The starting design was a 70-residue minibinder with two helices lying against a putative antitoxin of the TIGR02293 family from Aequorivita.

Target sequence: MLIRTNVVILKTNVFAMSYDEQNIAINEVNESLSVYVKNIGNVSRKISFADFFQDKMLLVQAIRRGLPYSIFSQIKSFTPFTDADWAEYLDLSSKTLQRYRDDKNFYFKPIHSEKIFELAEVTNFGIEVFGSSEKFYRWLNSPTYSLNGHKPGELIKDSYGKEMVMAELNRIEHGIFA

Starting binder: RSREDMTDDELEESEEIRRILVNLANTVYSNKLAYAKMWLKDGHIDEEQFEREVESAYLDYLNDLERAYE

This is the structural model for those sequences.
Amino acid sequence: MLIRTNVVILKTNVFAMSYDEQNIAINEVNESLSVYVKNIGNVSRKISFADFFQDKMLLVQAIRRGLPYSIFSQIKSFTPFTDADWAEYLDLSSKTLQRYRDDKNFYFKPIHSEKIFELAEVTNFGIEVFGSSEKFYRWLNSPTYSLNGHKPGELIKDSYGKEMVMAELNRIEHGIFA
Amino acid sequence: RSREDMTDDELEESEEIRRILVNLANTVYSNKLAYAKMWLKDGHIDEEQFEREVESAYLDYLNDLERAYE
Repeated sequence: MLIRTNVVILKTNVFAMSYDEQNIAINEVNESLSVYVKNIGNVSRKISFADFFQDKMLLVQAIRRGLPYSIFSQIKSFTPFTDADWAEYLDLSSKTLQRYRDDKNFYFKPIHSEKIFELAEVTNFGIEVFGSSEKFYRWLNSPTYSLNGHKPGELIKDSYGKEMVMAELNRIEHGIFA
Repeated sequence: RSREDMTDDELEESEEIRRILVNLANTVYSNKLAYAKMWLKDGHIDEEQFEREVESAYLDYLNDLERAYE
């Protein structure tokens, strides 16, 4: 009943995520990342996801240690991917992901942790390029001429497709004048 | 390690981490609901998918809160 009531209220009062909400989410996720990284024992300073992706040794350590579900839940919250999208990207069933949520001692295997970080990296850069999660989401779902009419969101599930999407984002950031 | 075994500095840091994690849980839940609303409005998901997304966000929220108080 409460969930059903919340669904009705949400359907009648729809709005996009504001700039301030996006900034708060990113900052809070960066703070959580800093706590997680401190527990790995190699970094005492506050870091952002951007800093994290630049430190390849720290990234390798985090992937090998594996992500707890709580960090995955936080990453999901700032990305424009549905739970079904995440299940597809990780090649897992939705039921399997639900089981992982309930396992207090669960850590994602390195292959899944790496994929989660890859999508977080694409999202972080895409939000930077477009200025908001909503604009990045719209772009992900738009057939793109420079990608031969493919939607960027369809390409990011493969490593080479991710590279193509990152290259396109970089071209957009630097403008067509380059 | 119990609270009785902590220095004042260690206790203050532990309570600050809890506050961060609770604030994060609230923000994470709010962001997931905002996305679900946007997806429904745009026709990216239907009403049944929307209900599943909202339920999943709520269950993640309860889990995040439980872990914040551990």

The binder's first helix ran from target A25 and E28, past S77 and the T79–T82 loop, to Y137 and R138. Its second helix met target Y69, K76, D83 and R101. Every structure and outcome here was computed, with no assay behind it. Each trial was compared with the baseline, the best design up to that point.

## Trial 1: K37→E and W39→Y

Binder K37 grazed target F15, while W39 rested against target P80, F81, T82 and Y137. Predicted recognition of the target was poorer than the baseline's. E37 skimmed target V7 and L10. Y39 hydrogen-bonded to the backbone of target P80 but lost F81, so the smaller ring may have covered the loop less well.

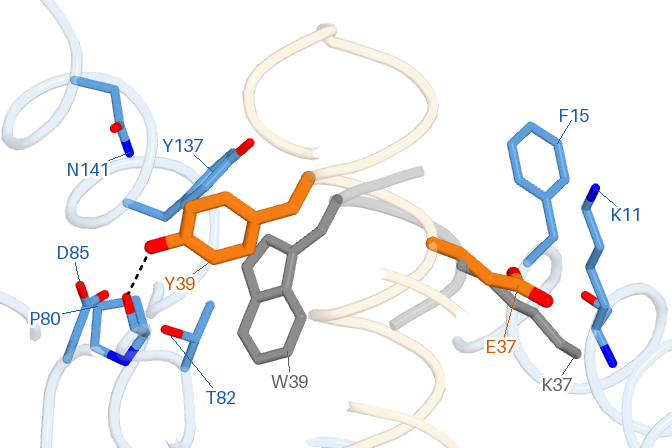
W39→Y and K37→E near target P80, T82, Y137 and F15, with old side chains gray, new ones orange and target residues blue. Each close-up shows one of several predicted models, with close polar atoms joined by dashes; the text counts only contacts that most of the models share.

## Trial 2: T27→V and W39→Y

Binder T27 touched target A25 and hydrogen-bonded to E28; W39 lay on the target loop. With both replacements in place, the binder was predicted to underperform the baseline. V27 kept the packing but could not form the bond, and Y39 again lost target F81. The repeat cast suspicion on tyrosine, though it was never tested alone.

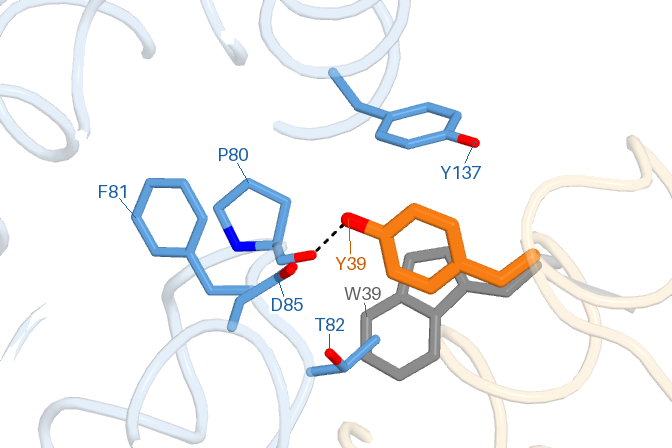
W39→Y beside target P80, F81, T82 and Y137.

## Trial 3: I20→K and N31→Y

Binder I20 brushed target E31, and N31 sat against target S77. Applied to the baseline, the pair strongly disfavored modelled binding. No reliable pose emerged. Tyrosine may have been too bulky beside target S77, but the lysine could also have contributed.

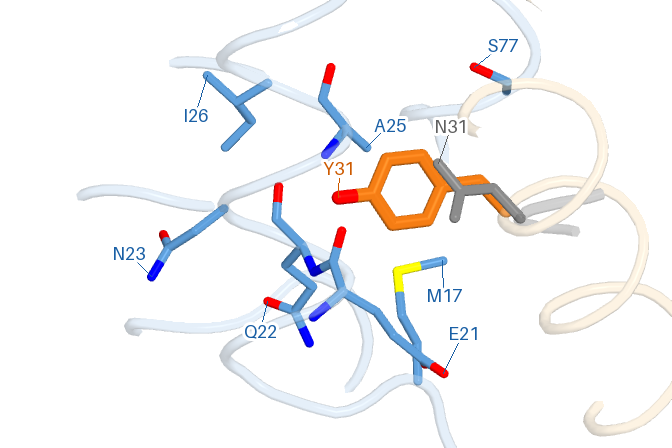
N31→Y laid onto the earlier pose, near target Q22, A25, I26 and S77.

## Trial 4: Y35→I and E47→D

Binder Y35 lay along target F78, T79 and P80 and hydrogen-bonded to S133. Binder E47 had no lasting contact. This variant was a far weaker predicted hit than the baseline, and its placement was uncertain. The likelier cause was isoleucine, which lacks tyrosine's reach and hydrogen-bonding tip.

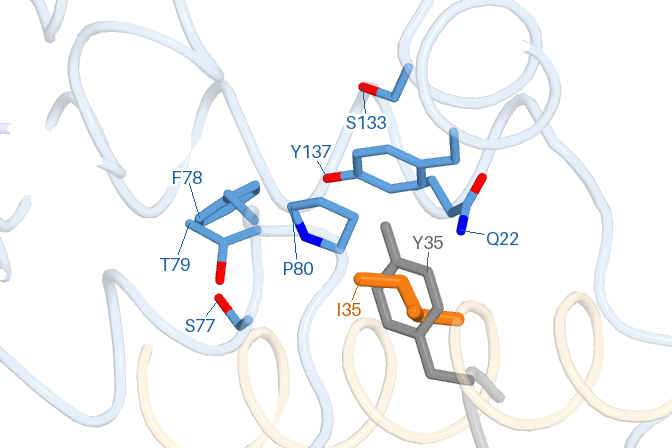
Y35→I near target F78, T79, P80 and S133.

## Trial 5: N31→S and Y35→V

Binder N31 and Y35 together covered target S77 through P80. Under these replacements, predicted affinity fell sharply. The complex could not be modelled with confidence; shortening both side chains plausibly left too little to hold that stretch.

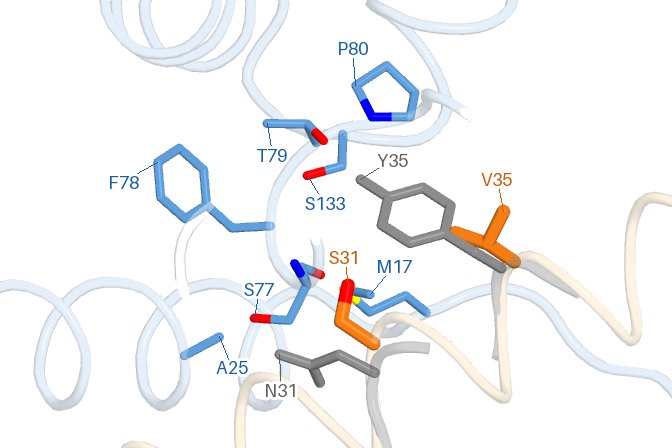
Y35→V and N31→S laid onto the earlier pose, near target S77, F78, T79 and P80.

## Trial 6: Y35→I and M38→I

Binder Y35 met the target loop, and M38 leaned on target E134 and Y137. Computed recognition was far poorer than the baseline's, again without a dependable pose. Every variant with a short, β-branched residue at binder position 35 had now fared badly, suggesting a need for length there. The effect of I38 could not be separated.

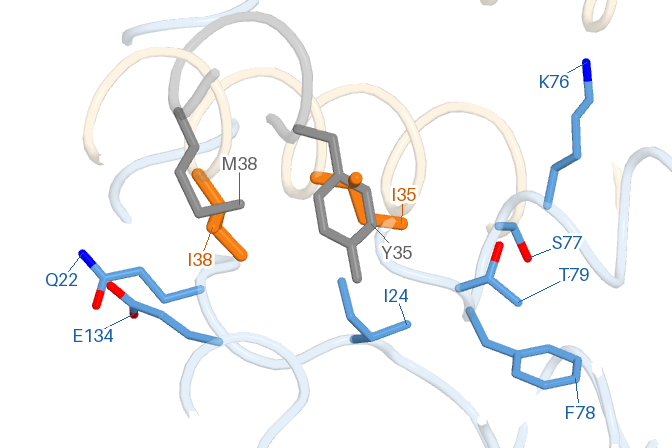
Y35→I and M38→I near target S77, F78, T79 and E134.

## Trial 7: W39→L and D64→H

Binder W39 spanned the target loop and Y137, and D64 hydrogen-bonded to target S73. With these replacements, the binder was expected to fall far short of the baseline. No trustworthy arrangement was found. Leucine offers much less flat surface than tryptophan, although histidine may also have disturbed the second helix's contact.

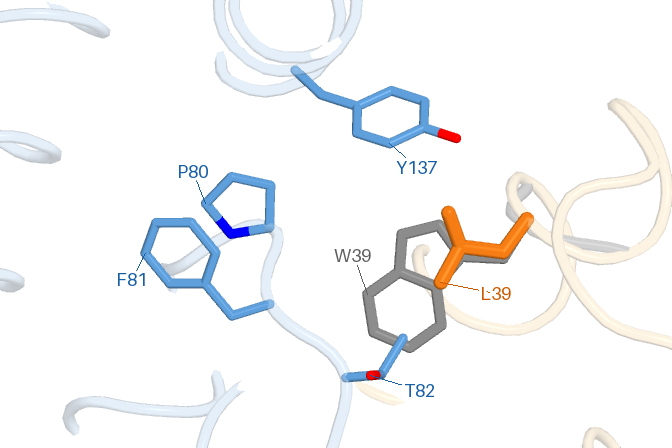
W39→L laid onto the earlier pose, beside target P80, F81, T82 and Y137.

## Trial 8: T27→N, R67→D and E70→D

Binder T27 contacted target A25 and E28. Binder R67 hydrogen-bonded to the backbone of target D103 and K104, and E70 formed a salt bridge with that lysine. Together the replacements favored predicted binding, and this became the baseline. N27 kept the bond to target E28, D67 bonded to target S70, and D70 had no stable partner. The contacts did not clearly explain the gain, but those to target K104 appeared dispensable.

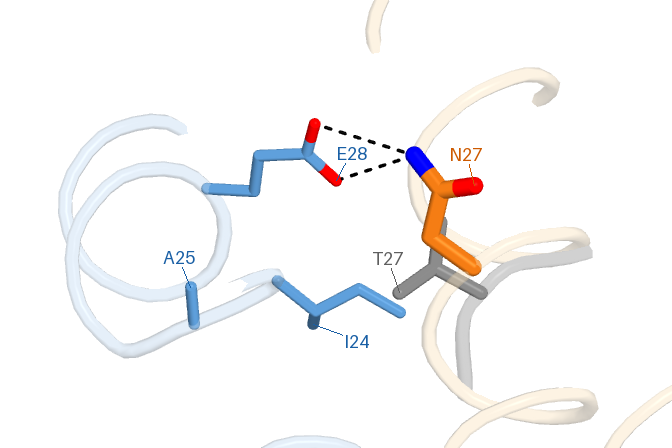
T27→N beside target I24, A25 and E28.

## Trial 9: F50→E and D60→E

Binder F50 touched target K11. Binder D60 hydrogen-bonded to target Y69, touched S73, and formed salt bridges with K76 and R101. The variant was a much weaker computed hit, and its pose shifted. E50 made no lasting contact. E60 kept its links to target Y69 and K76 but lost the R101 salt bridge and approached the like-charged D83. The extra methylene may have misplaced the charge, though losing phenylalanine could also have mattered.

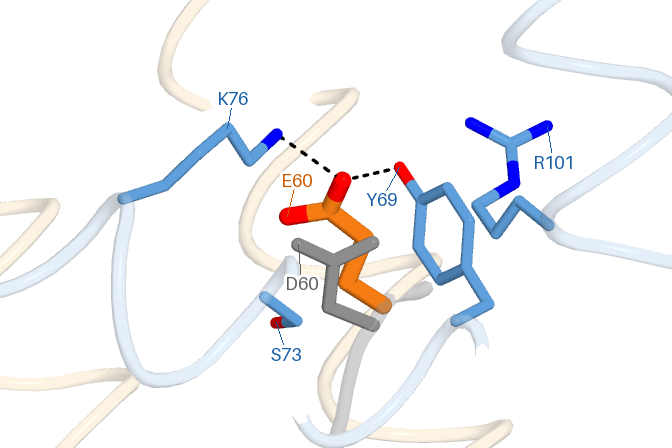
D60→E among target Y69, S73, K76 and R101.

## Trial 10: N23→R, N27→V and K37→E

Binder N23 grazed target E28, N27 hydrogen-bonded to it, and K37 rested on target F15. Predicted affinity held roughly steady, so the baseline stayed. R23 formed a salt bridge with target E28, V27 touched target A25, and E37 had no steady partner. The new bridge may simply have offset the lost contacts.

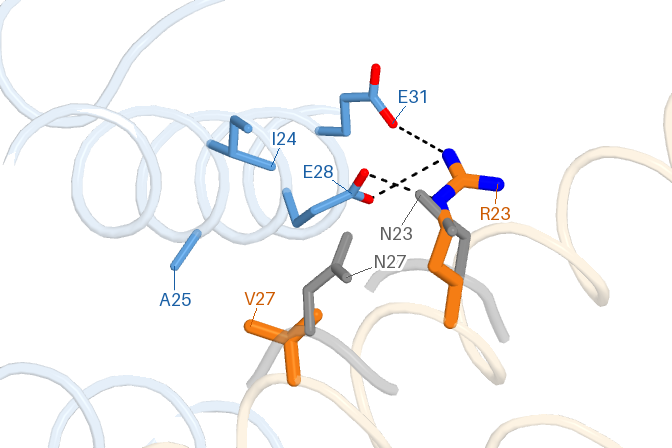
N23→R and N27→V near target A25, E28 and E31.

## Trial 11: Y35→K and K37→E

Binder Y35 lay along target F78 through P80, and K37 against target F15. Predicted recognition improved, and both replacements were carried forward. K35 touched target Y19 and hydrogen-bonded to the backbone of K76, S77 and T79, while E37 remained unengaged. Lysine was the likelier contributor: unlike isoleucine or valine, it can extend a positive tip to the carbonyls exposed at a helix end.

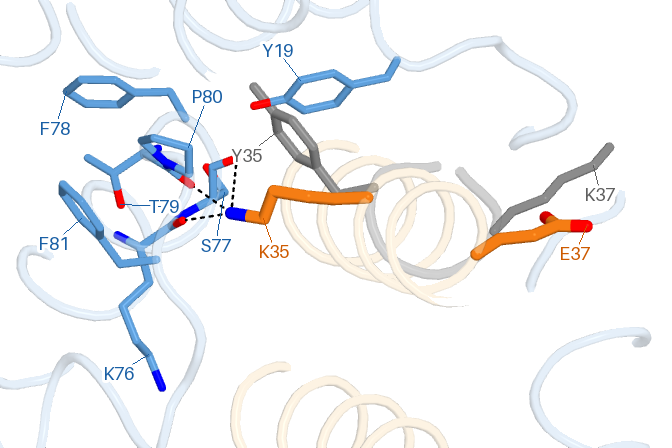
Y35→K and K37→E, with target Y19, K76, S77 and T79.

## Trial 12: L21→M and D60→Q

Binder L21 touched target S32, and D60 bridged target K76 and R101. With this pair, the binder was predicted to perform far below the baseline, and no credible pose remained. Glutamine removes the charge and, like glutamate, adds length. Both results suggested that a short acid suits this site, though neither isolated it.

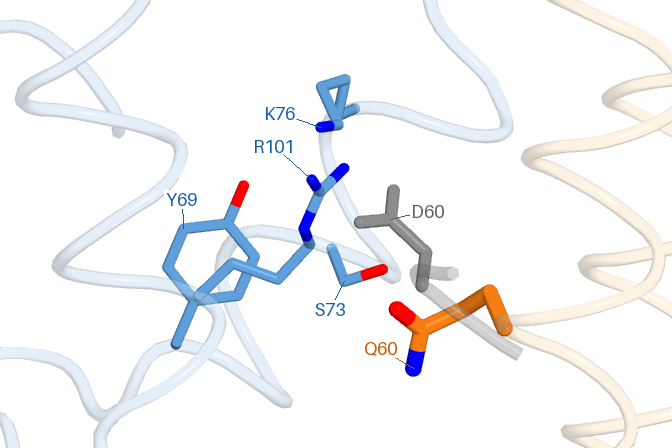
D60→Q among target Y69, S73, K76 and R101.

## Trial 13: L24→Y, I45→V and D67→H

Binder L24 nestled against target E28, V29 and Q74; I45 and D67 only brushed target T82 and S70, respectively. The set disfavored modelled binding. Y24 traded its partners for target N30, while V45 and H67 stayed marginal. Binder N23 and N27 lost their hydrogen bonds to target E28, perhaps because the larger ring displaced that part of the helix.

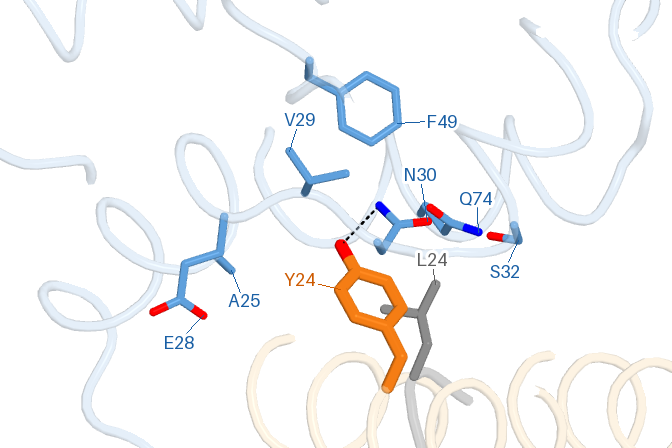
L24→Y near target E28, V29, N30 and Q74.

## Trial 14: N31→L and E37→V

Binder N31 touched target Q22 and hydrogen-bonded to the backbone of S77, while E37 had no regular partner. This variant was a stronger predicted hit and became the baseline. L31 fitted among target Q22, A25, I26 and S77, and V37 met target T12. Binder S30 and L33 also picked up target M17 and F15. Added nonpolar packing probably outweighed the lost bond, with leucine fitting where tyrosine may have been too large and serine too small. Either replacement could have supplied the gain.

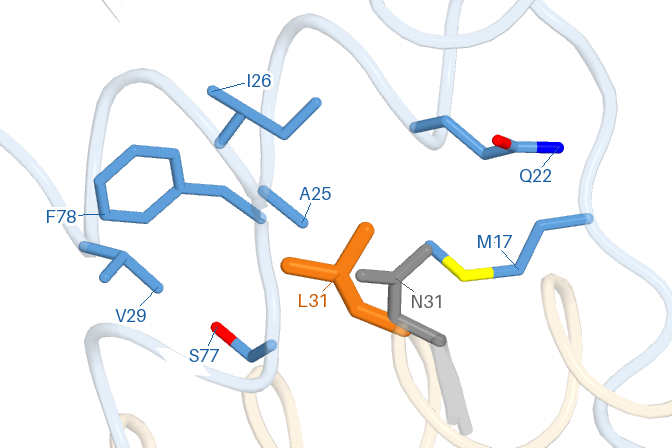
N31→L among target Q22, A25, I26 and S77.

## Trial 15: L24→V and N63→D

Binder L24 now lay against target V29 and S32, and N63 against target R101. Under these replacements, predicted affinity went down. V24 kept both partners and added target E28 and Q74; D63 stayed on target R101 without forming a salt bridge. Binder L33 and E53 lost packing on target F15 and D83, respectively, but the contacts gave no clear explanation.

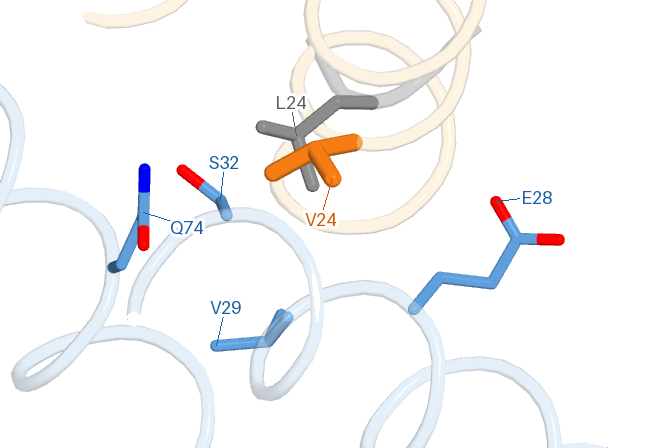
L24→V beside target E28, V29, S32 and Q74.

## The final design

The best design came from trial 14. It had a confidently modelled interface and far better predicted binding than the start, from which it differed by T27→N, N31→L, Y35→K, K37→V, R67→D and E70→D.

Final binder: RSREDMTDDELEESEEIRRILVNLANNVYSLKLAKAVMWLKDGHIDEEQFEREVESAYLDYLNDLEDAYD

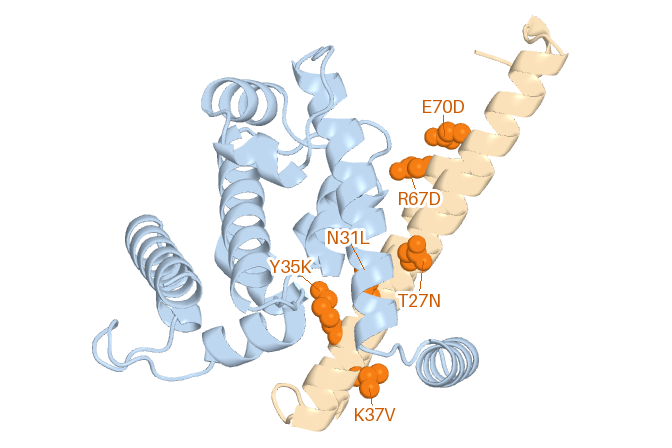
The final complex, with the target pale blue, the binder pale orange and side chains that differ from the start as orange spheres.

## What the target wants

Because replacements always came in groups, preferences at single positions were inferred. On the binder's first helix, the predictions favored leucine at 24 beside target V29, leucine at 31 against target A25 and I26, and tryptophan at 39 across target P80–T82 and Y137. Position 35 suited a long side chain with a hydrogen-bonding tip, especially lysine reaching the backbone of target K76 and T79. The best design also had a polar partner for target E28 at 27 and a small nonpolar residue facing target T12 at 37. On the second helix, the predictions favored aspartate at 60, between target K76 and R101, while contact with target K104 seemed optional.

The predictions argued against short β-branched residues at binder position 35, smaller side chains at 39, tyrosine or valine at 24, tyrosine or serine at 31, and a longer or neutral residue at 60.